Nanobody mutations at the interface with an ATP synthase delta/epsilon domain

Target sequence: MLNTIPKDIKLFLNMQSQDRVFHKGGVETVTGLNDKGEFDILPQHANFISLVRNYIIIDKGLKTEKKFAIAKGILRTTKNRVDIFLD

Starting nanobody (VHH) sequence: QVQLVESGGGMVQPGGSLRLSCAASGFTFSSYVMSWVRRAPGKGPEWVSTIFYDGSYTYYADSVKGRFTISRDNAKNTLYLQMNSLKPEDTALYYCARNNNLEISTDGLDYWGQGTQVTVSS

Co-folded model of the target and the binder:
Amino acid sequence: MLNTIPKDIKLFLNMQSQDRVFHKGGVETVTGLNDKGEFDILPQHANFISLVRNYIIIDKGLKTEKKFAIAKGILRTTKNRVDIFLD
Amino acid sequence: QVQLVESGGGMVQPGGSLRLSCAASGFTFSSYVMSWVRRAPGKGPEWVSTIFYDGSYTYYADSVKGRFTISRDNAKNTLYLQMNSLKPEDTALYYCARNNNLEISTDGLDYWGQGTQVTVSS
């Protein structure tokens, strides 16, 4: 029986602006805010592109939770990678 | 060269109000996210509030939401914290701090003021 979702798979987050990197590394979850509300990105997420504003939370509800202040940005996901490009 | 000088602390009874100010110099104030952090007796630092560099977004610890209001005046290089409905558990040394990143926490704060004491007691 093949296991298509390994239990140790995490997201790789790259969050940056034109001239700074704010986070680069593995995380459990990414939470963003768009005009429709708050949304969560988990491992194995399908391709997704969204505007983000106000805040980004990594590992929401876990001991490793961090919250970031942002104005605006674009969040893009593939499978287990999240790229956030901040204005 | 970077200086942050807090003022406006004092003694107040429960339910009272205080307004803290932080005068900033030695850097381009309007280019930085700013935070208030407090340290209660016998405890480590606790993040209180953060304001984005243009004031467009504000963030509050759950313990102070609805009672405290952070604001800034970039023309005067000044950060403010309006504290209403004060409780004994708000007693602490309050610090103005400059964020060197976007993280809303006590981590990533590169310059801190000397602090202003707030004491709430009956």
């Amino acid at each position: 029986m093949l296991n298509t979702i390994p239990k140790d798979i995490k997201l790789f987050l790259n969050m940056q602006s034109q001239d700074r990197v704010f986070h680069k590394g593995g995380v459990e979850t990414v939470t963003g805010l768009n005009d429709k509300g708050e949304f969560d990105i988990l491992p194995q997420h399908a391709n997704f592109i969204s505007l983000v504003r106000n805040y980004i939370i990594i590992d929401k509800g876990l001991k490793t939770e961090k919250k970031f202040a942002i104005a605006k940005g674009i969040l893009r996901t593939t499978k287990n990678r999240v790229d956030i490009f901040l204005d | 060269q970077v200086q942050l000088v807090e003022s406006g602390g004092g003694m107040v009874q429960p339910g009272g109000s205080l307004r803290l100010s932080c005068a900033a110099s030695g850097f381009t104030f309007s280019s930085y996210v700013m935070s208030w952090v407090r340290r209660a007796p016998g405890k480590g630092p606790e993040w209180v509030s953060t304001i984005f560099y243009d004031g467009s977004y504000t963030y509050y610890a759950d313990s102070v939401k609805g009672r405290f209001t952070i604001s800034r005046d970039n023309a005067k290089n000044t950060l403010y914290l309006q504290m209403n409905s004060l409780k004994p558990e708000d007693t602490a040394l309050y610090y103005c701090a400059r964020n060197n990143n976007l993280e809303i926490s006590t981590d990533g704060l590169d310059y801190w003021g000397q602090g202003t004491q707030v004491t709430v007691s009956s």

The target was a Katanobacteria protein containing the ATP synthase F1 complex delta/epsilon subunit N-terminal domain. Its site comprised the strand Lys66–Lys67–Phe68–Ala69–Ile70–Ala71, the further strand residues Arg20, Phe22, Arg53 and Tyr55, and Asn54 in a loop. The binder initially met this surface with Phe52, Tyr57 and Tyr59 of its CDR2 loop and Asn100, Leu102, Glu103 and Ile104 of CDR3. Numbering was sequential along each chain.

All structures and binding outcomes were computed, and none was checked by experiment. Each trial mutated the best binder so far, termed the template.

1. Trial of p.Glu103Asp. Predicted outcome: a large loss of affinity. Glu103 in CDR3 had rested against target Lys66 and Phe68, whereas the variant could not be placed reliably on the target. Aspartate kept the negative charge but was one methylene shorter, which suggested that charge alone was insufficient and that reach mattered.

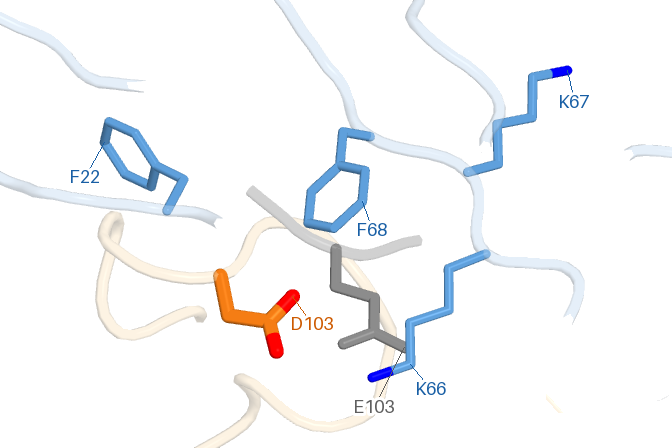
The p.Glu103Asp variant overlaid on the template pose, with the old side chain in gray, the new one in orange and target Phe22, Lys66, Lys67 and Phe68 in blue. Throughout, dashed lines are the polar contacts of just the one model drawn; some don't hold up in repeat predictions, and the text doesn't count them.

2. With p.Glu103Tyr, interaction with the target was predicted to be strongly disfavoured. No dependable binding pose emerged. Glutamate had offered a flexible, acidic chain beside target Lys66 and Phe68, and a bulky neutral ring was apparently no substitute, despite the aromatic neighbour.

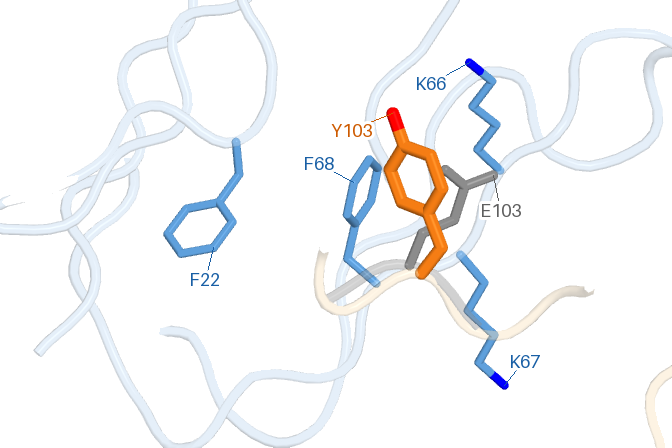
Binder p.Glu103Tyr beside target Phe22, Lys66, Lys67 and Phe68.

3. Put simply, p.Phe52Arg was expected to make the binder hold the target far less tightly. Phe52 in CDR2 had covered target Ala69, Ile70 and Ala71, but the variant lacked a well-defined pose. Burying a positive charge against this nonpolar stretch was probably costly.

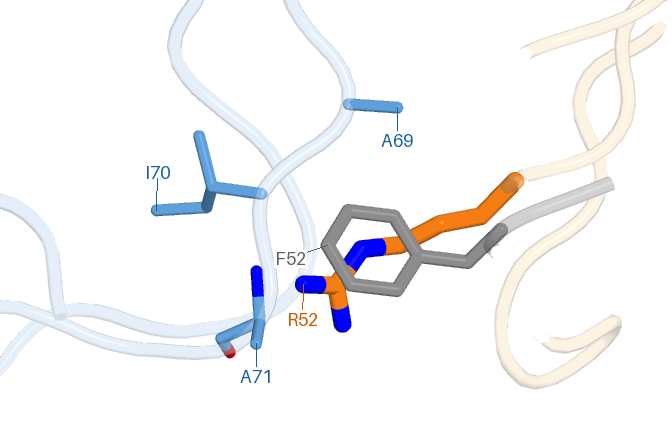
Binder p.Phe52Arg with target Ala69, Ile70 and Ala71.

4. Trial of p.Tyr59Asp. Predicted outcome: a steep fall in affinity. Tyr59 in CDR2 had hydrogen-bonded to both the backbone and side chain of target Asn54 while lying against Asn54 and Ala69. The variant's placement was uncertain. Aspartate was probably too short to reproduce those bonds, and it had no ring for packing.

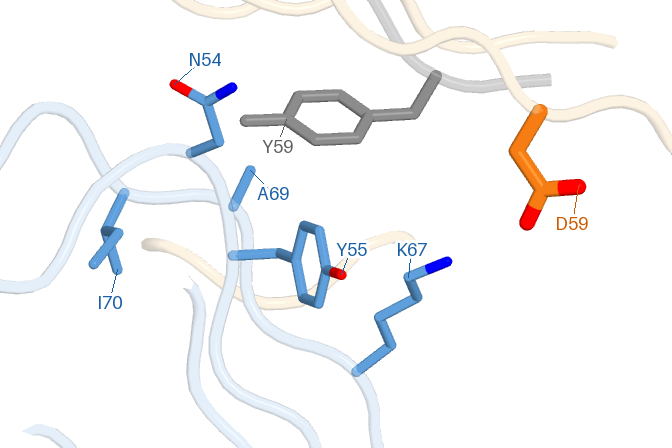
Binder p.Tyr59Asp near target Asn54, Tyr55 and Ala69.

5. With p.Glu103Ile and p.Ile104Leu together, modelled binding was heavily disfavoured. Next to the Glu103 contacts, binder Ile104 had formed a backbone hydrogen bond with target Lys67 and touched Lys67, Phe68 and Ala69. No reliable complex was obtained. Removal of the glutamate was a plausible cause, given trials 1 and 2, but this trial did not separate the mutations.

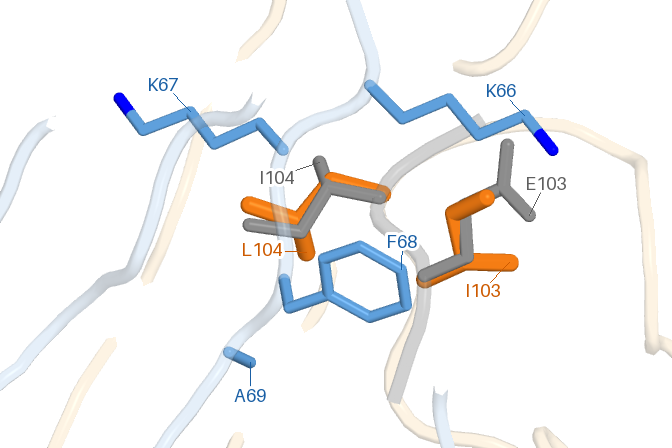
Binder p.Glu103Ile and p.Ile104Leu along target Lys66 to Ala69.

6. In short, p.Tyr59Ile was predicted to loosen the binder's grip greatly. The variant had no settled position on the target. Isoleucine retained hydrophobic bulk but could not replace tyrosine's hydrogen bonds to target Asn54, so nonpolar character alone seemed inadequate here.

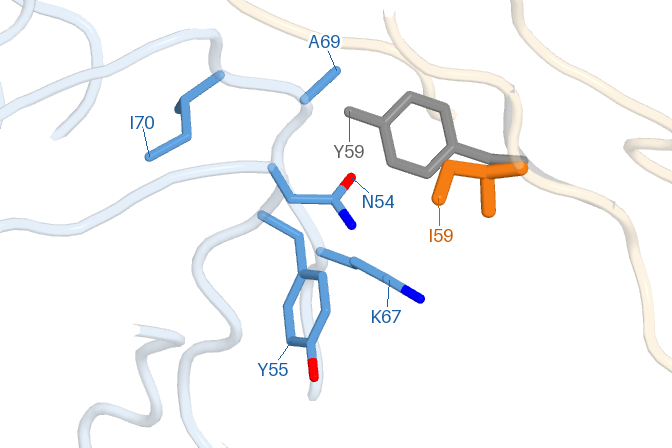
The p.Tyr59Ile variant overlaid on the template pose, near target Asn54, Tyr55 and Ala69.

7. Trial of p.Glu103Gln with p.Ile104Asn. Predicted outcome: a large loss of affinity. The original pair had lined target Lys66 to Ala69, whereas the new pair gave no trustworthy pose. Glutamine removed the charge near Lys66, and asparagine brought a polar amide to a largely nonpolar contact. Either or both could have been responsible.

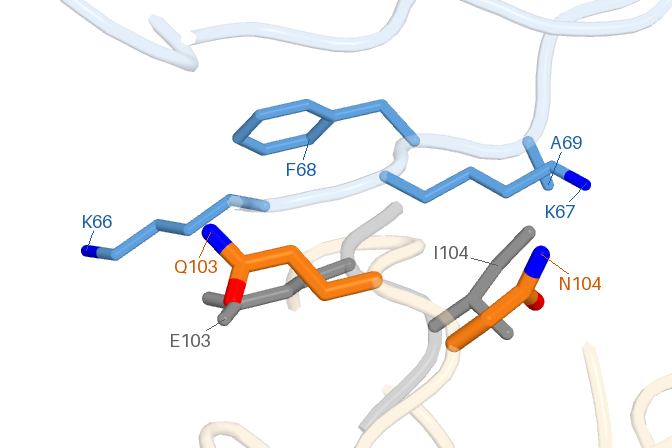
The p.Glu103Gln and p.Ile104Asn variant overlaid on the template pose, along target Lys66 to Ala69.

8. With p.Leu102Phe, interaction with the target was predicted to be favoured. Leu102 in CDR3 had contacted target Phe22, Phe68 and Ala69. Phenylalanine kept the backbone hydrogen bond with Ala69 and lay against Arg20 and Phe22. Its flat ring may have suited the aromatic Phe22 better than branched leucine did. This variant became the template.

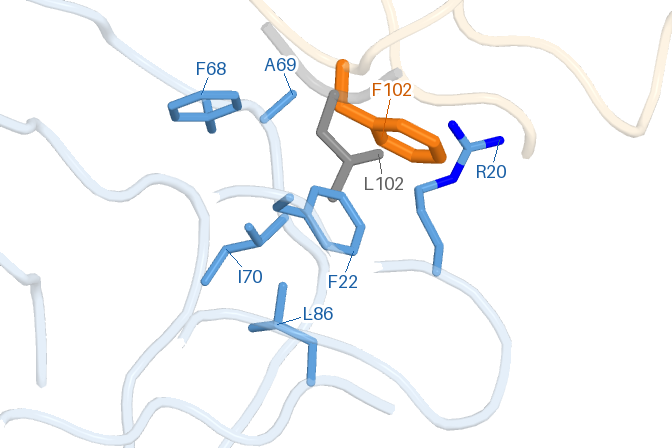
Binder p.Leu102Phe among target Arg20, Phe22, Phe68 and Ala69.

9. Put simply, p.Asn101Tyr was expected to make the binder stick much less tightly. Asn101 in CDR3 had only grazed target Arg20, Phe22 and Phe68, yet the variant could not be positioned with confidence. Such faint contacts did not explain the result, although a larger residue might have crowded the interface or altered the loop's shape.

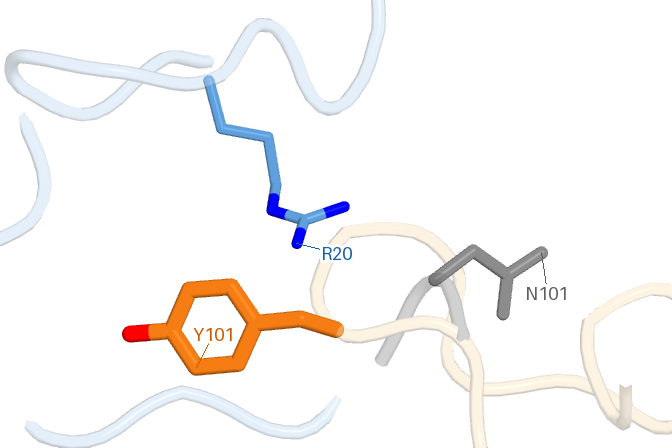
The p.Asn101Tyr variant overlaid on the template pose, beside target Arg20.

10. Trial of p.Phe52Met. Predicted outcome: a gain of affinity. Methionine covered target Ala69, Ile70 and Ala71 as phenylalanine had, while binder Phe102 lost its packing against target Arg20. No new contact accounted for the gain, but a flexible nonpolar chain may have followed the strand's surface more comfortably than a rigid ring. The template now carried p.Phe52Met and p.Leu102Phe.

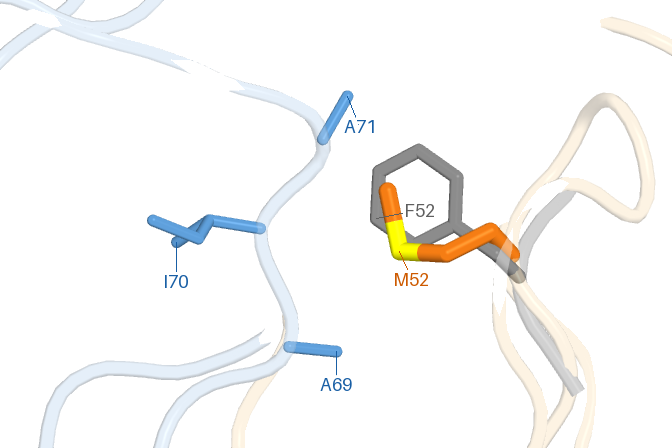
Binder p.Phe52Met against target Ala69, Ile70 and Ala71.

11. With p.Tyr57Glu and p.Asn101Trp combined, computed binding was strongly disfavoured. In the template, Tyr57 of CDR2 had leaned on target Arg53, Asn54 and Ala71, while Asn101 still made only glancing contact. The variant yielded no convincing complex. Loss of the ring at position 57 and added bulk at 101 were both possible causes.

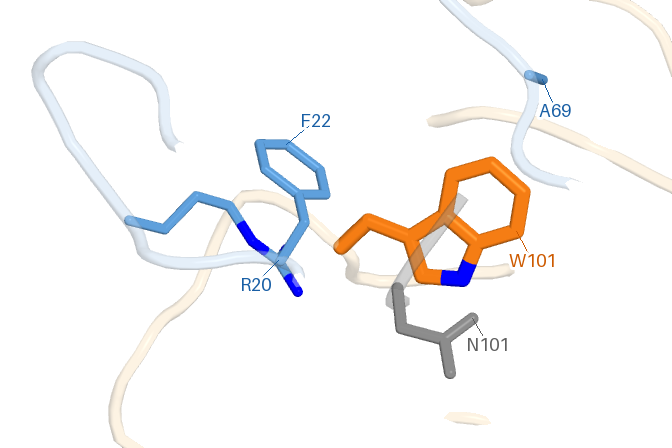
The p.Asn101Trp mutation, with the variant overlaid on the template pose, near target Arg20, Phe22 and Ala69.

12. In short, p.Val33Leu was predicted to leave the binder sticking about as tightly as before. Val33 in CDR1 had made no consistent contact, and the longer leucine just brushed target Ala69, apparently too lightly to matter. The template kept valine.

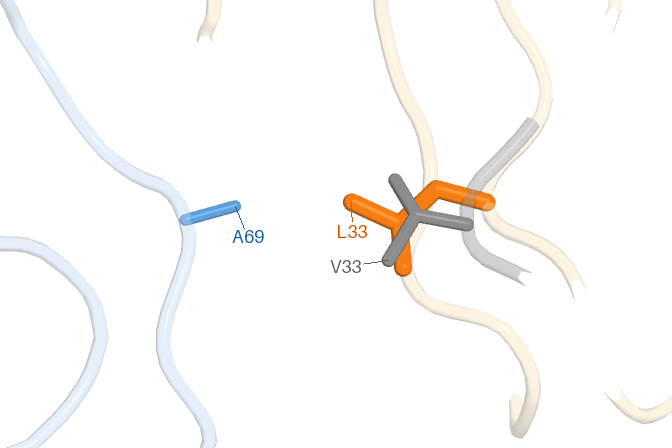
Binder p.Val33Leu beside target Ala69.

13. Trial of p.Tyr59His. Predicted outcome: a sharp drop in affinity. Tyrosine's contacts with target Asn54 and Ala69 gave way to an uncertain pose. Histidine was aromatic and capable of hydrogen bonding, but shorter. Together with trials 4 and 6, this suggested a need for both tyrosine's ring and the reach of its hydroxyl.

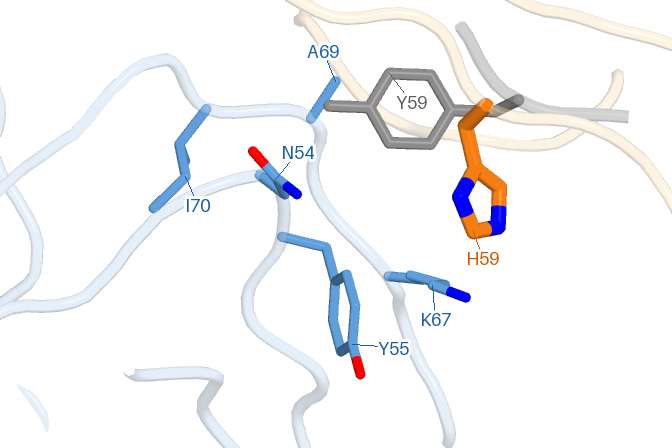
Binder p.Tyr59His near target Asn54, Tyr55 and Ala69.

14. With p.Tyr57Arg, interaction was predicted to be greatly disfavoured. Tyrosine had lain across target Arg53, Asn54 and Ala71, but no clear binding mode was found with arginine. The missing ring, or a positive charge close to target Arg53, could have accounted for this.

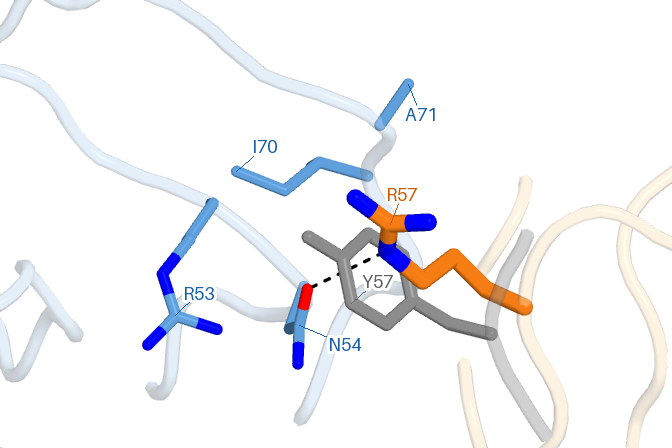
Binder p.Tyr57Arg with target Arg53, Asn54, Ile70 and Ala71.

15. Put simply, p.Val33Leu with p.Ile104Leu was expected to make the binder stick more tightly. Leu33 again skimmed target Ala69. Leu104 kept the backbone bond to target Lys67 and the packing against Lys67 and Phe68, but gave up isoleucine's contact with Ala69. These contacts offered no clear explanation. Since p.Val33Leu alone had been neutral, the gain probably involved Leu104, by itself or jointly with Leu33. Both mutations entered the template.

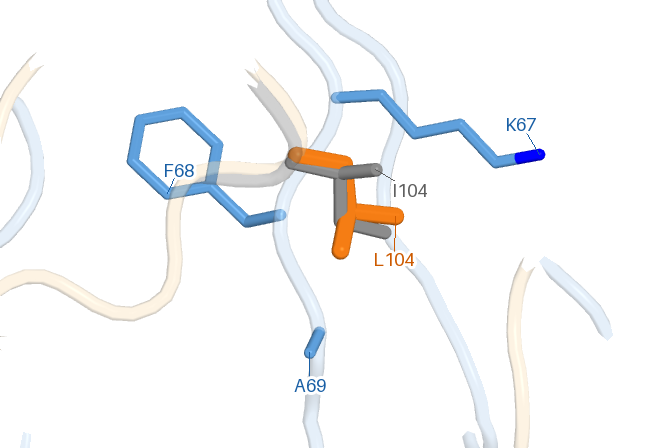
Binder p.Ile104Leu against target Lys67, Phe68 and Ala69.

16. Trial of p.Leu33Tyr. Predicted outcome: a large loss of affinity. Leu33 had scarcely reached target Ala69, and the tyrosine variant had no reliable pose. A position that accommodated valine and leucine may have lacked room for an aromatic ring with a polar tip. The template was unchanged.

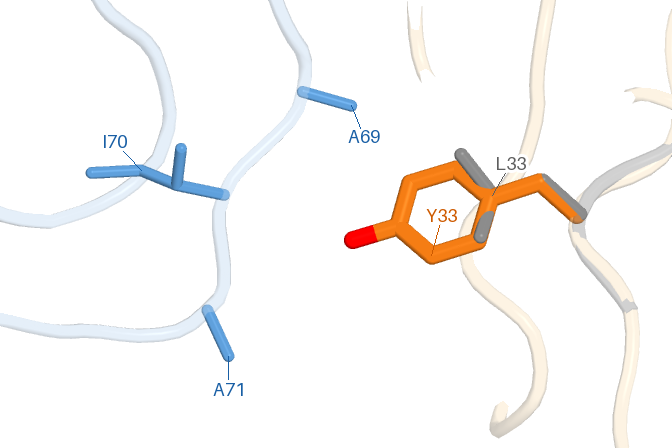
The p.Leu33Tyr variant overlaid on the template pose, beside target Ala69, Ile70 and Ala71.

The best design overall was that of trial 15, carrying p.Val33Leu, p.Phe52Met, p.Leu102Phe and p.Ile104Leu. Its predicted binding ranked far above that of the starting nanobody, and its interface was modelled with confidence.

Final sequence: QVQLVESGGGMVQPGGSLRLSCAASGFTFSSYLMSWVRRAPGKGPEWVSTIMYDGSYTYYADSVKGRFTISRDNAKNTLYLQMNSLKPEDTALYYCARNNNFELSTDGLDYWGQGTQVTVSS

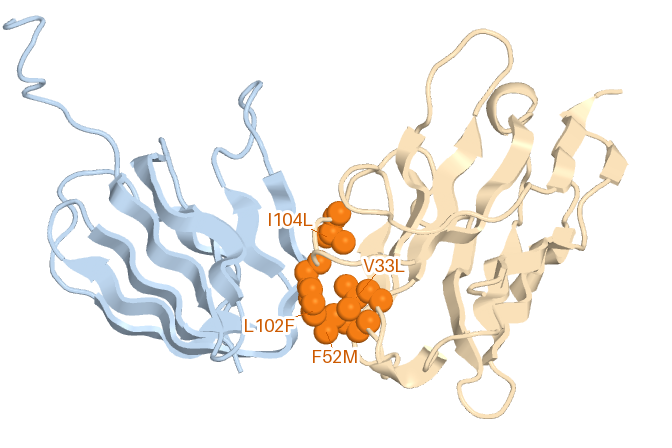
The final complex, with the target in pale blue, the binder in pale orange and the side chains that differed from the start as orange spheres.

Taken together, the predictions favoured a CDR3 that paired with the target strand, through backbone hydrogen bonds from binder positions 102 and 104 to target Ala69 and Lys67, respectively. The backbone of binder Asn100 also bonded to target Arg20. The preferred side chains were phenylalanine at 102 against target Phe22, glutamate at 103 beside Lys66 and Phe68, and leucine at 104 against Lys67 and Phe68, accompanied by leucine at 33. In CDR2, they favoured flexible, nonpolar methionine at 52 over target Ala69 to Ala71, and tyrosines at 57 and 59 around Asn54. They disfavoured shortening or replacing Glu103, substituting Tyr59, placing arginine at 52 or 57, and introducing large aromatic residues at 33 or 101, even though those two positions made little contact with the target.